Researcher: A tryptophan on a strand stands out in this site, among acidic residues and a loop bearing arginine and lysine. The target is a Rieske domain-containing protein from Myxococcota, possibly a single domain of it, and the binder is an antibody Fv.

Target sequence: MAPKKEVGRVSVAEVKEKGLVRLTHPPFDVLVAWSDGEVFAIEDACNHAGASLAEGWLEDDCVVCPMHAYVFELRTGKLQRPKGLCGDQRTYEAEIEGDEVVVYDTFSLVVG

Starting design: VH: QITLKESGPTLVKPTQTLTLTCTFSGFSISSNNFGLSWIRQPPGKALEWLASIHGKDIKFYNPSLKSRLTVTKDTSKNQVVLTMTNMDPVDTATYYCARKLAYYGYYWGQGTLVTVSS VL: DIQMTQSPSSLSTSVGDRVTITCRASQDIYSSLAWYQQKPGKAPKLLIYDASTLQSGVASRFSGSGSGTDFTFTISSLQPEDVATYFCQQYLTFQPTFGQGTKLEIK

A model of the two together, with the target as the first chain:
């Protein structure tokens, strides 16, 4: 297994306060979320129409897309509402390291 | 423990504006993990969703009532406020505030009966 | 909006009987349907979500089935404490809508 690559990082304080933070990362941004004492990272662009999930809100362990109310489970990326309609969001590994949340891509193709 | 309590007048005259307040205890409404709906039930009739507010300030209104409704939150008082203008006797109902319980359900307040009559 | 049509509007039956209530959505809501029990003077209580998943703490005599537009709620053996109004709710969109309810009484 290739070493995981850091995608980026955001402060723990910011993520806790906002609940949802968009982490800019070419080619695709990552949503970083705080829920119930845990951090999560999933692809920010909603799989339905590409709206930013960071512009939505949390419902317990799920994030809700503001455009069409698509609901994704933070831990798994799985679509919860409407169930079975489209694909799940890609997930990333997120870890608290000191005062930052660090996001890793465990599926990155290593070129360098 | 999270609790919700509706407060406001129990009697309103036709044409007046109703103001209802939902007060939270044990939970901060400044959180992005926040959703609240106002739902009413006329005596012996179906529940009717009125409005909701989610996250920082994302709001939705029942289209048939949108011109009469405003939902706001006051984070300093940990309260959500509903106003409904031009009340009519047909608006007599029990009004509930209900916190979203994940994507599928609500944790309901006890409700407050509002009677609209001359 | 998504209209929910529920039948029957009322039902009178005996303790121990099987009770069946149906709910029809005006469009495909997949499995985004909940069933509630409401006793007089009380707030609604969630029984079932995702059409068939029993909420924690709810008695196993309650069940739900269906998907798409047609949904069924069942009480396998009616108990005296089940006298209430039962209704469905769709949560596919931002605007939840509710069935008209079925008033359940014991003969």
């Amino acid at each position: 297994m290739a070493p995981k690559k850091e995608v980026g990082r955001v402060s723990v304080a910011e993520v806790k306060e906002k609940g949802l933070v968009r982490l800019t990362h070419p080619p695709f941004d990552v949503l970083v979320a705080w829920s119930d004492g845990e951090v999560f990272a999933i692809e920010d662009a909603c799989n339905h129409a590409g709206a930013s999930l960071a512009e939505g809100w949390l419902e317990d362990d799920c994030v809700v897309c503001p455009m069409h109310a698509y609901v994704f489970e933070l831990r798994t990326g799985k679509l919860q509402r409407p169930k079975g309609l489209c694909g799940d969001q890609r997930t990333y590994e997120a870890e608290i390291e000191g005062d930052e949340v660090v996001v890793y891509d465990t599926f990155s193709l290593v070129v360098g | 423990q999270i609790t919700l309590k509706e407060s406001g007048p129990t009697l309103v005259k036709p044409t007046q504006t109703l103001t209802l307040t939902c007060t939270f205890s044990g939970f901060s409404i400044s959180s992005n993990n926040f959703g609240l709906s106002w739902i009413r039930q006329p005596p012996g009739k179906a529940l009717e969703w009125l409005a909701s507010i989610h996250g920082k300030d994302i709001k939705f209104y029942n289209p048939s009532l949108k011109s009469r409704l405003t939902v706001t939150k006051d984070t300093s008082k940990n309260q959500v406020v509903l106003t409904m203008t031009n009340m009519d006797p047909v608006d007599t109902a029990t009004y509930y505030c209900a916190r979203k319980l994940a994507y599928y359900g609500y944790y309901w307040g006890q409700g407050t009966l509002v009677t609209v009559s001359s | 909006d998504i209209q929910m049509t529920q039948s029957p509007s009322s039902l009178s039956t005996s303790v121990g009987d099987r009770v069946t209530i149906t709910c029809r959505a005006s469009q495909d809501i997949y499995s985004s349907l909940a069933w509630y029990q409401q006793k007089p003077g009380k707030a609604p209580k969630l029984l079932i979500y995702d059409a068939s998943t029993l909420q924690s703490g709810v008695a196993s005599r309650f069940s739900g089935s269906g998907s798409g537009t047609d949904f069924t709620f069942t009480i396998s053996s009616l108990q005296p404490e089940d006298v209430a109004t039962y209704f469905c709710q769709q949560y596919l969109t931002f605007q939840p809508t509710f069935g008209q309810g079925t008033k359940l009484e014991i003969k």

Modeller: The structures and binding outcomes are all computed, with nothing measured experimentally. H: and L: mark the binder's heavy and light chains, and unprefixed residues, like that tryptophan, W57, are the target's. Numbering is sequential along each chain.

Researcher: What does L:Y30R + L:L92E do? L:Y30 in CDR-L1 rests against L85, and L:L92 in CDR-L3 against P82.

Modeller: By the model, this variant is more likely to bind, and it becomes the parent sequence. L:R30 hydrogen-bonds to the Q80 backbone and lies against K83, while L:E92 keeps the P82 contact and hydrogen-bonds to the K83 backbone. Those bonds may anchor the target loop, though this comparison cannot credit either swap alone.

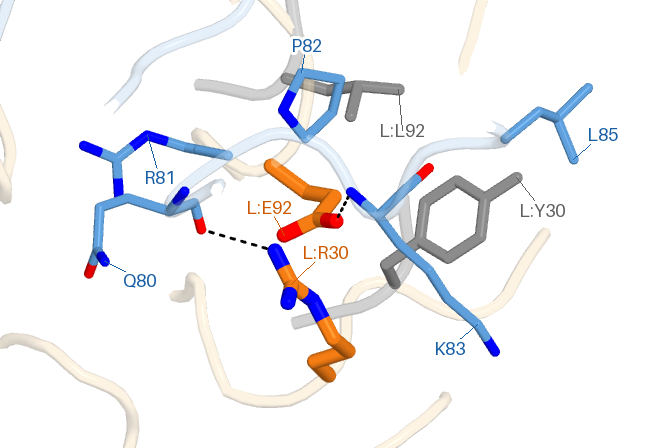
L:Y30R + L:L92E beside Q80, P82, K83 and L85, with old side chains gray, new ones orange and target residues blue. Throughout, dashed lines are the polar contacts of just the one model drawn; the discussion ignores those that don't recur across predictions.

Researcher: And L:Q95H? This CDR-L3 glutamine has no consistent contact with the target.

Modeller: Binding is predicted to be less likely, so the glutamine stays. Histidine finds no partner either. Elsewhere H:R99 gains a salt bridge to D60 and H:K100 approaches the similarly charged R81, mixed changes that offer no clear explanation.

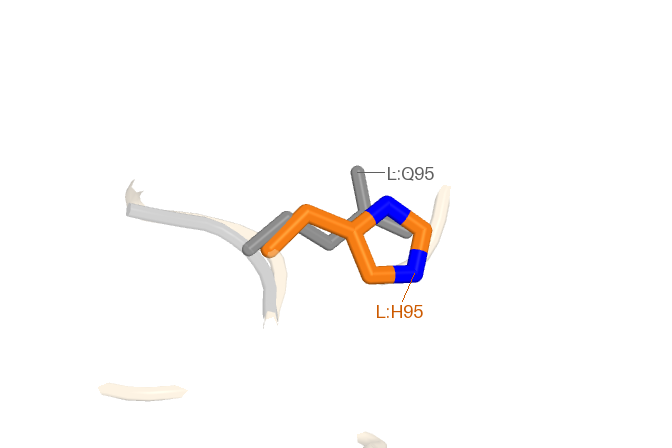
L:Q95H, with the old binder overlaid on the new pose and no target residue near enough to draw.

Researcher: What about L:E92L, replacing the glutamate that touches P82 and bonds to the K83 backbone?

Modeller: The model finds it far less likely to bind, and the swap is dropped. The variant cannot be placed reliably, so its contacts are unknown. It does isolate the glutamate's value alongside L:R30, plausibly because leucine's side chain cannot hydrogen-bond.

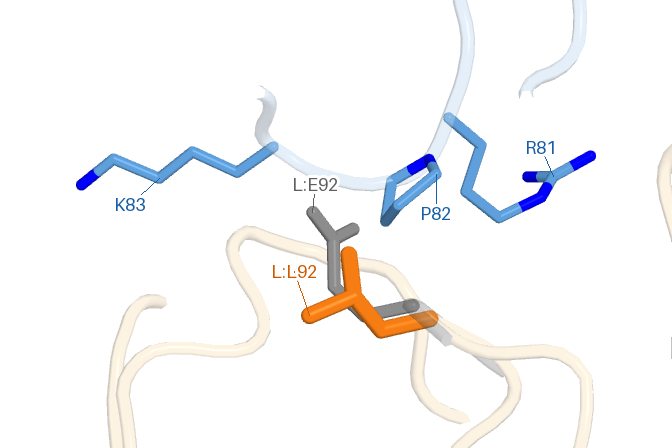
L:E92L, overlaid on the earlier pose beside R81, P82 and K83.

Researcher: H:N32 in CDR-H1 hydrogen-bonds to the K18 backbone and pairs backbone to backbone with L58. How does H:N32A fare?

Modeller: It is more likely to bind in the model, and joins the parent sequence. Alanine loses the K18 bond, keeps the backbone pairing and settles against L58. A small nonpolar group may suit this close approach to the strand better than an amide.

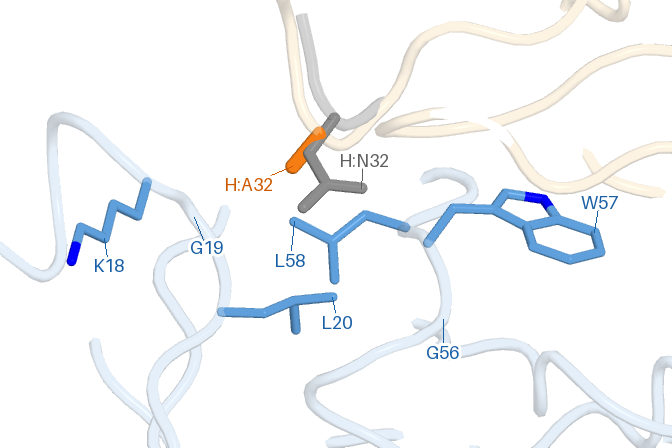
H:N32A near K18, G19, W57 and L58.

Researcher: And H:I58V, where the CDR-H2 isoleucine leans on W57 and P66?

Modeller: The prediction makes binding more likely, so valine is carried forward. It touches the same residues, leaving the gain unexplained by contacts. Perhaps the shorter side chain fits more easily.

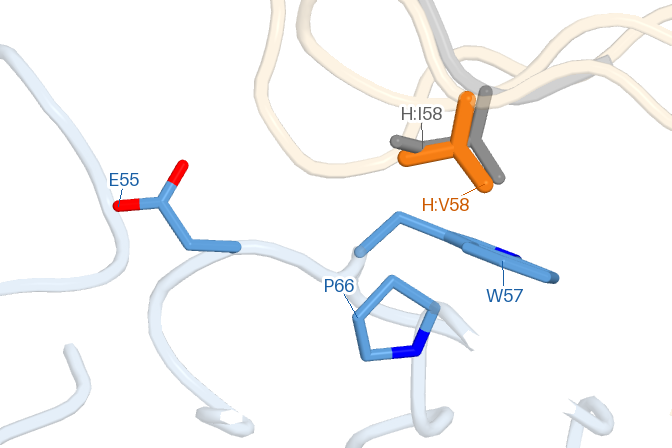
H:I58V beside E55, W57 and P66.

Researcher: H:F60 touches W57, and L:F94 touches W57 and A69. What happens with H:F60I + L:F94V?

Modeller: Binding becomes far less likely by the model, and both phenylalanines stay. No dependable arrangement of the complex emerges. Smaller aliphatic groups probably cover the broad tryptophan ring poorly, but the two swaps cannot be separated.

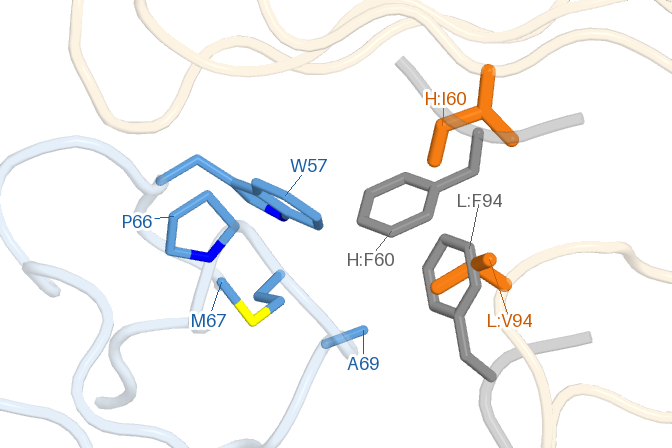
H:F60I + L:F94V around W57, P66, M67 and A69.

Researcher: What of L:Y91D? That CDR-L3 tyrosine only grazes R81.

Modeller: This variant is computed to be far less likely to bind, so tyrosine remains. L:D91 makes a backbone hydrogen bond to R81, but L:F94 comes off W57. The tyrosine may help hold CDR-L3 in shape.

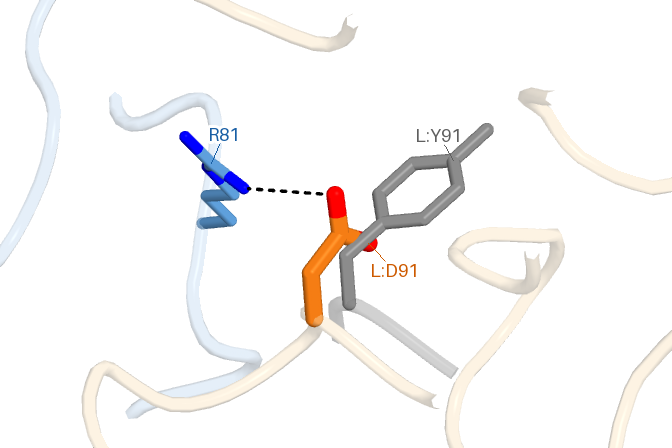
L:Y91D beside R81.

Researcher: How does L:E92L fare in the current parent sequence, where the glutamate bonds to the K83 backbone?

Modeller: It is again far less likely to bind, by the model, and is set aside. Leucine rests on P82, but the K83 backbone bond disappears, along with L:D28's salt bridge to K83 and L:R30's bond to Q80. Glutamate seems to support a wider polar network.

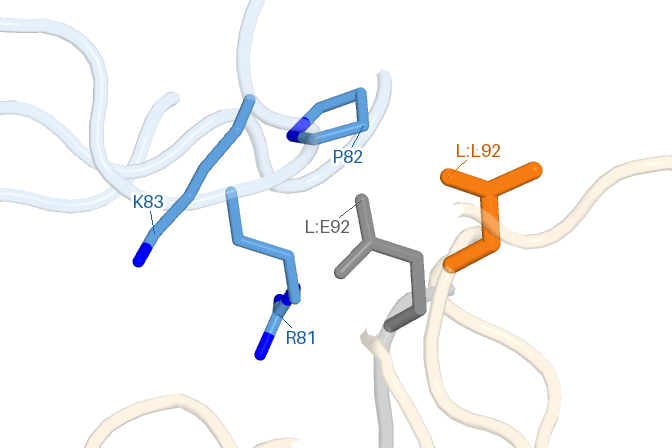
L:E92L beside R81, P82 and K83.

Researcher: And L:E92V, replacing that same K83-bonded glutamate?

Modeller: The model rates binding far less likely, so glutamate stays. Valine just brushes R81 and P82, the same polar links vanish, and L:F94 leaves W57. With both sizes of hydrophobic residue faring poorly, the missing carboxylate is the likely cause.

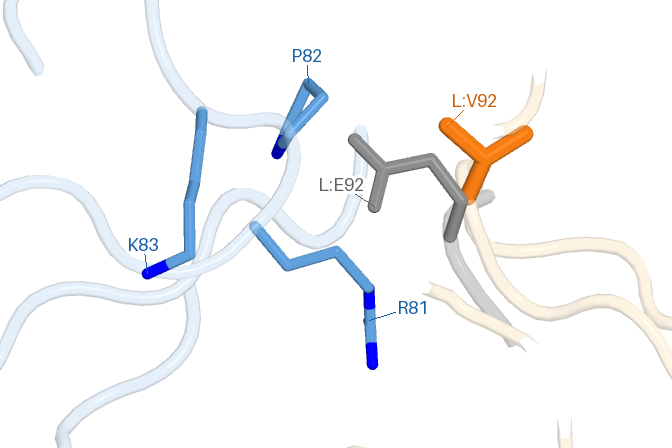
L:E92V beside R81, P82 and K83.

Researcher: L:D28 in CDR-L1 forms that salt bridge with K83. What does L:D28Q do?

Modeller: It leaves the design less likely to bind in the prediction, and is not kept. Glutamine has no lasting target contact, and L:R30 now sits close to the like charge of K83. Aspartate probably offsets those neighbouring positive charges.

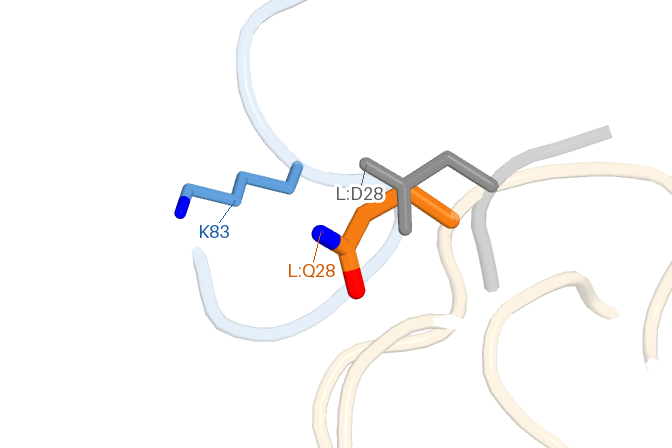
L:D28Q beside K83.

Researcher: What about H:N33R, where the CDR-H1 asparagine lies against L58?

Modeller: This variant is more likely to bind, by the model, and becomes the parent sequence. Arginine keeps the L58 contact and hydrogen-bonds to S35 and the D60 backbone. In CDR-H3, H:K100 gains a salt bridge to E59 and H:Y103 a backbone hydrogen bond to D60. A long, positive hydrogen-bond donor appears to suit this acidic patch.

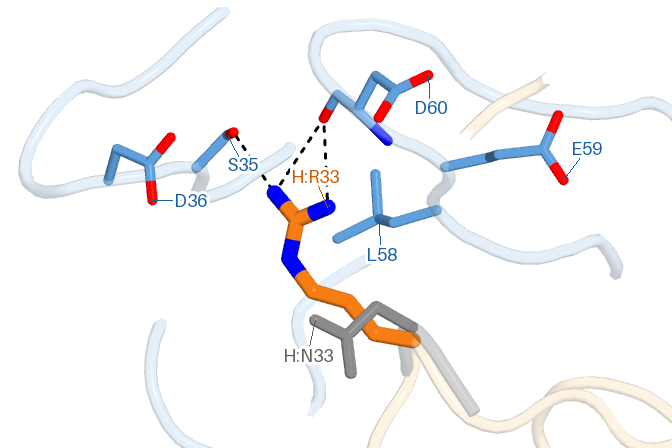
H:N33R among S35, D36, L58, E59 and D60.

Researcher: And H:Y104K? This CDR-H3 tyrosine makes no regular contact with the target.

Modeller: Predicted binding is far less likely, so tyrosine is retained. The variant's placement is uncertain, and contacts cannot explain the loss. The ring might support the loop or the pairing of the antibody chains.

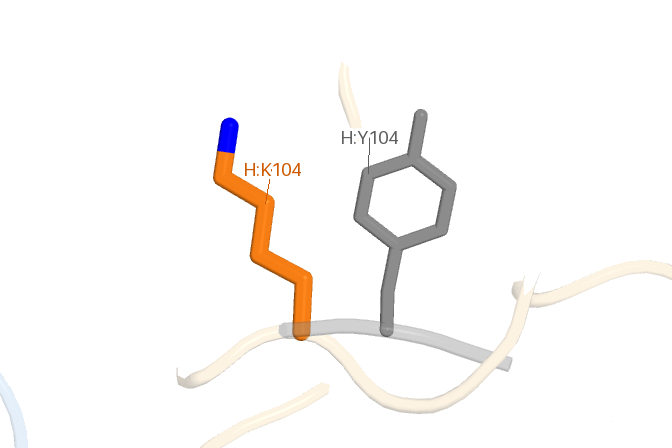
H:Y104K, with no target residue near enough to draw.

Researcher: How does L:Y91D behave with H:R33 present? The tyrosine still only skims R81.

Modeller: The model judges it less likely to bind, and the parent sequence stands. L:D91 forms both a backbone hydrogen bond and a salt bridge with R81, but the links from H:K100 to E59, H:Y103 to D60 and L:R30 to Q80 break. The local gain apparently costs more elsewhere.

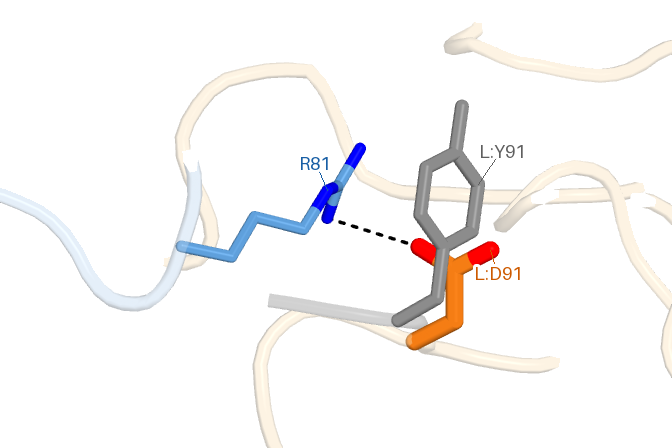
L:Y91D next to R81.

Researcher: What about H:V58I + L:E92L? The valine contacts W57 and P66, while the glutamate now only brushes R81, P82 and K83.

Modeller: Together they make binding far less likely in the model, and neither is kept. Isoleucine adds a G56 contact and leucine rests on P82, while those same links to E59, D60 and Q80 are lost. Each restored residue is disfavored in an earlier single comparison, so both may contribute.

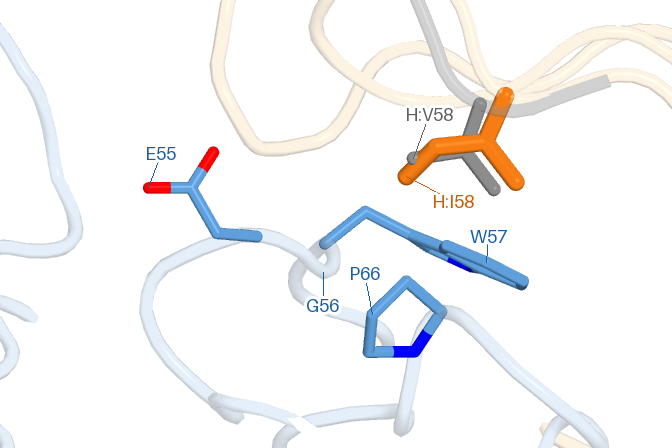
H:V58I beside E55, G56, W57 and P66.

Researcher: H:K100 forms the salt bridge with E59. What follows from H:K100Y?

Modeller: The variant is predicted to be far less likely to bind, so lysine stays. Tyrosine lies against E59, and H:Y103 trades its D60 hydrogen bond and R81 contact for simple packing against D60. A neutral ring seems a poor substitute for the charge pair.

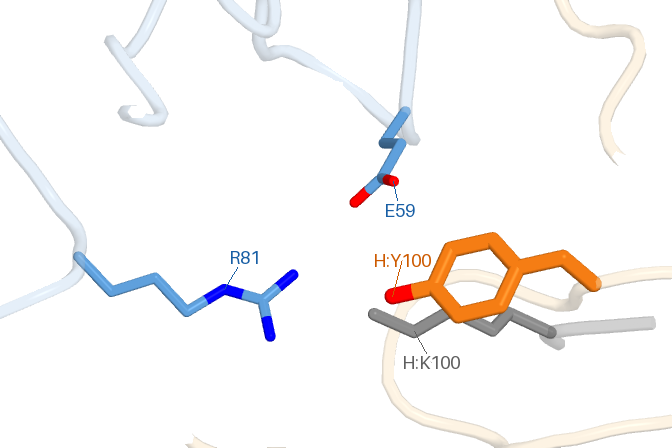
H:K100Y near E59 and R81.

Researcher: And H:Y103D + L:E92T? The tyrosine has its backbone bond to D60 and leans on R81, while the glutamate lightly touches R81, P82 and K83.

Modeller: Binding is far less likely by the model, and both swaps are dropped. H:D103 sits near the negative D60, threonine scarcely reaches P82, and H:K100, L:R30 and L:F94 lose their respective links to E59, Q80 and W57. Charge repulsion and loss of the glutamate could each be responsible.

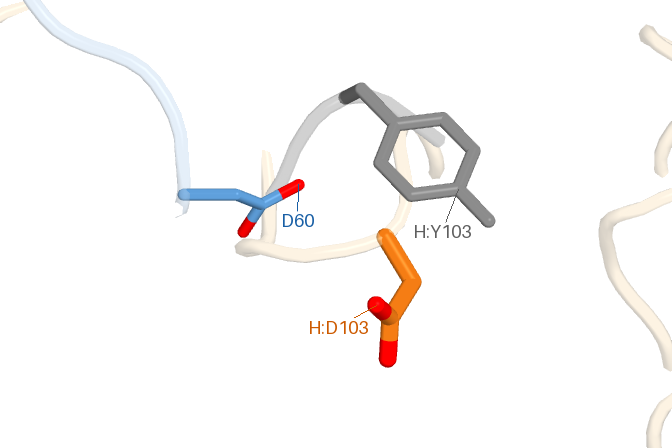
H:Y103D near D60, with the old binder overlaid on the new pose.

Researcher: Which design comes out best overall?

Modeller: The one carrying H:N32A + H:N33R + H:I58V + L:Y30R + L:L92E. By the model it is far more likely to bind than the start, and its interface is predicted with confidence.

Final design: VH: QITLKESGPTLVKPTQTLTLTCTFSGFSISSARFGLSWIRQPPGKALEWLASIHGKDVKFYNPSLKSRLTVTKDTSKNQVVLTMTNMDPVDTATYYCARKLAYYGYYWGQGTLVTVSS VL: DIQMTQSPSSLSTSVGDRVTITCRASQDIRSSLAWYQQKPGKAPKLLIYDASTLQSGVASRFSGSGSGTDFTFTISSLQPEDVATYFCQQYETFQPTFGQGTKLEIK

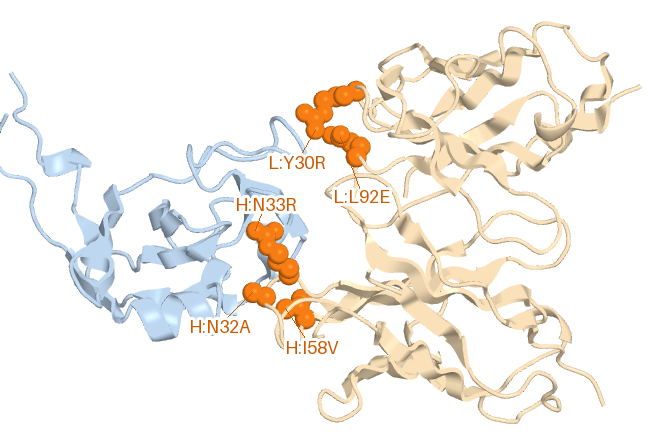
The final complex, with the target pale blue, the binder pale orange and side chains that differ from the start as orange spheres.

Researcher: What does this target want from a binder?

Modeller: The predictions favor rings around W57, supplied by H:H54, H:F60 and L:F94, with the compact H:V58 alongside. Along L58, E59 and D60, they favor a small H:A32 for backbone pairing and long, positive side chains at H:R33 and H:K100, with H:Y103 spanning D60 and R81. At the basic loop, they favor acidic L:D28 and L:E92 accompanying L:R30, whose own contribution is never isolated.

The predictions argue against shrinking both phenylalanines together, putting a hydrophobic residue in place of L:E92, neutralizing the partners of E59 or K83, and possibly placing an acid beside D60. They also favor keeping L:Y91 and H:Y104 aromatic over the charged replacements tried, even though these tyrosines have little or no contact with the target.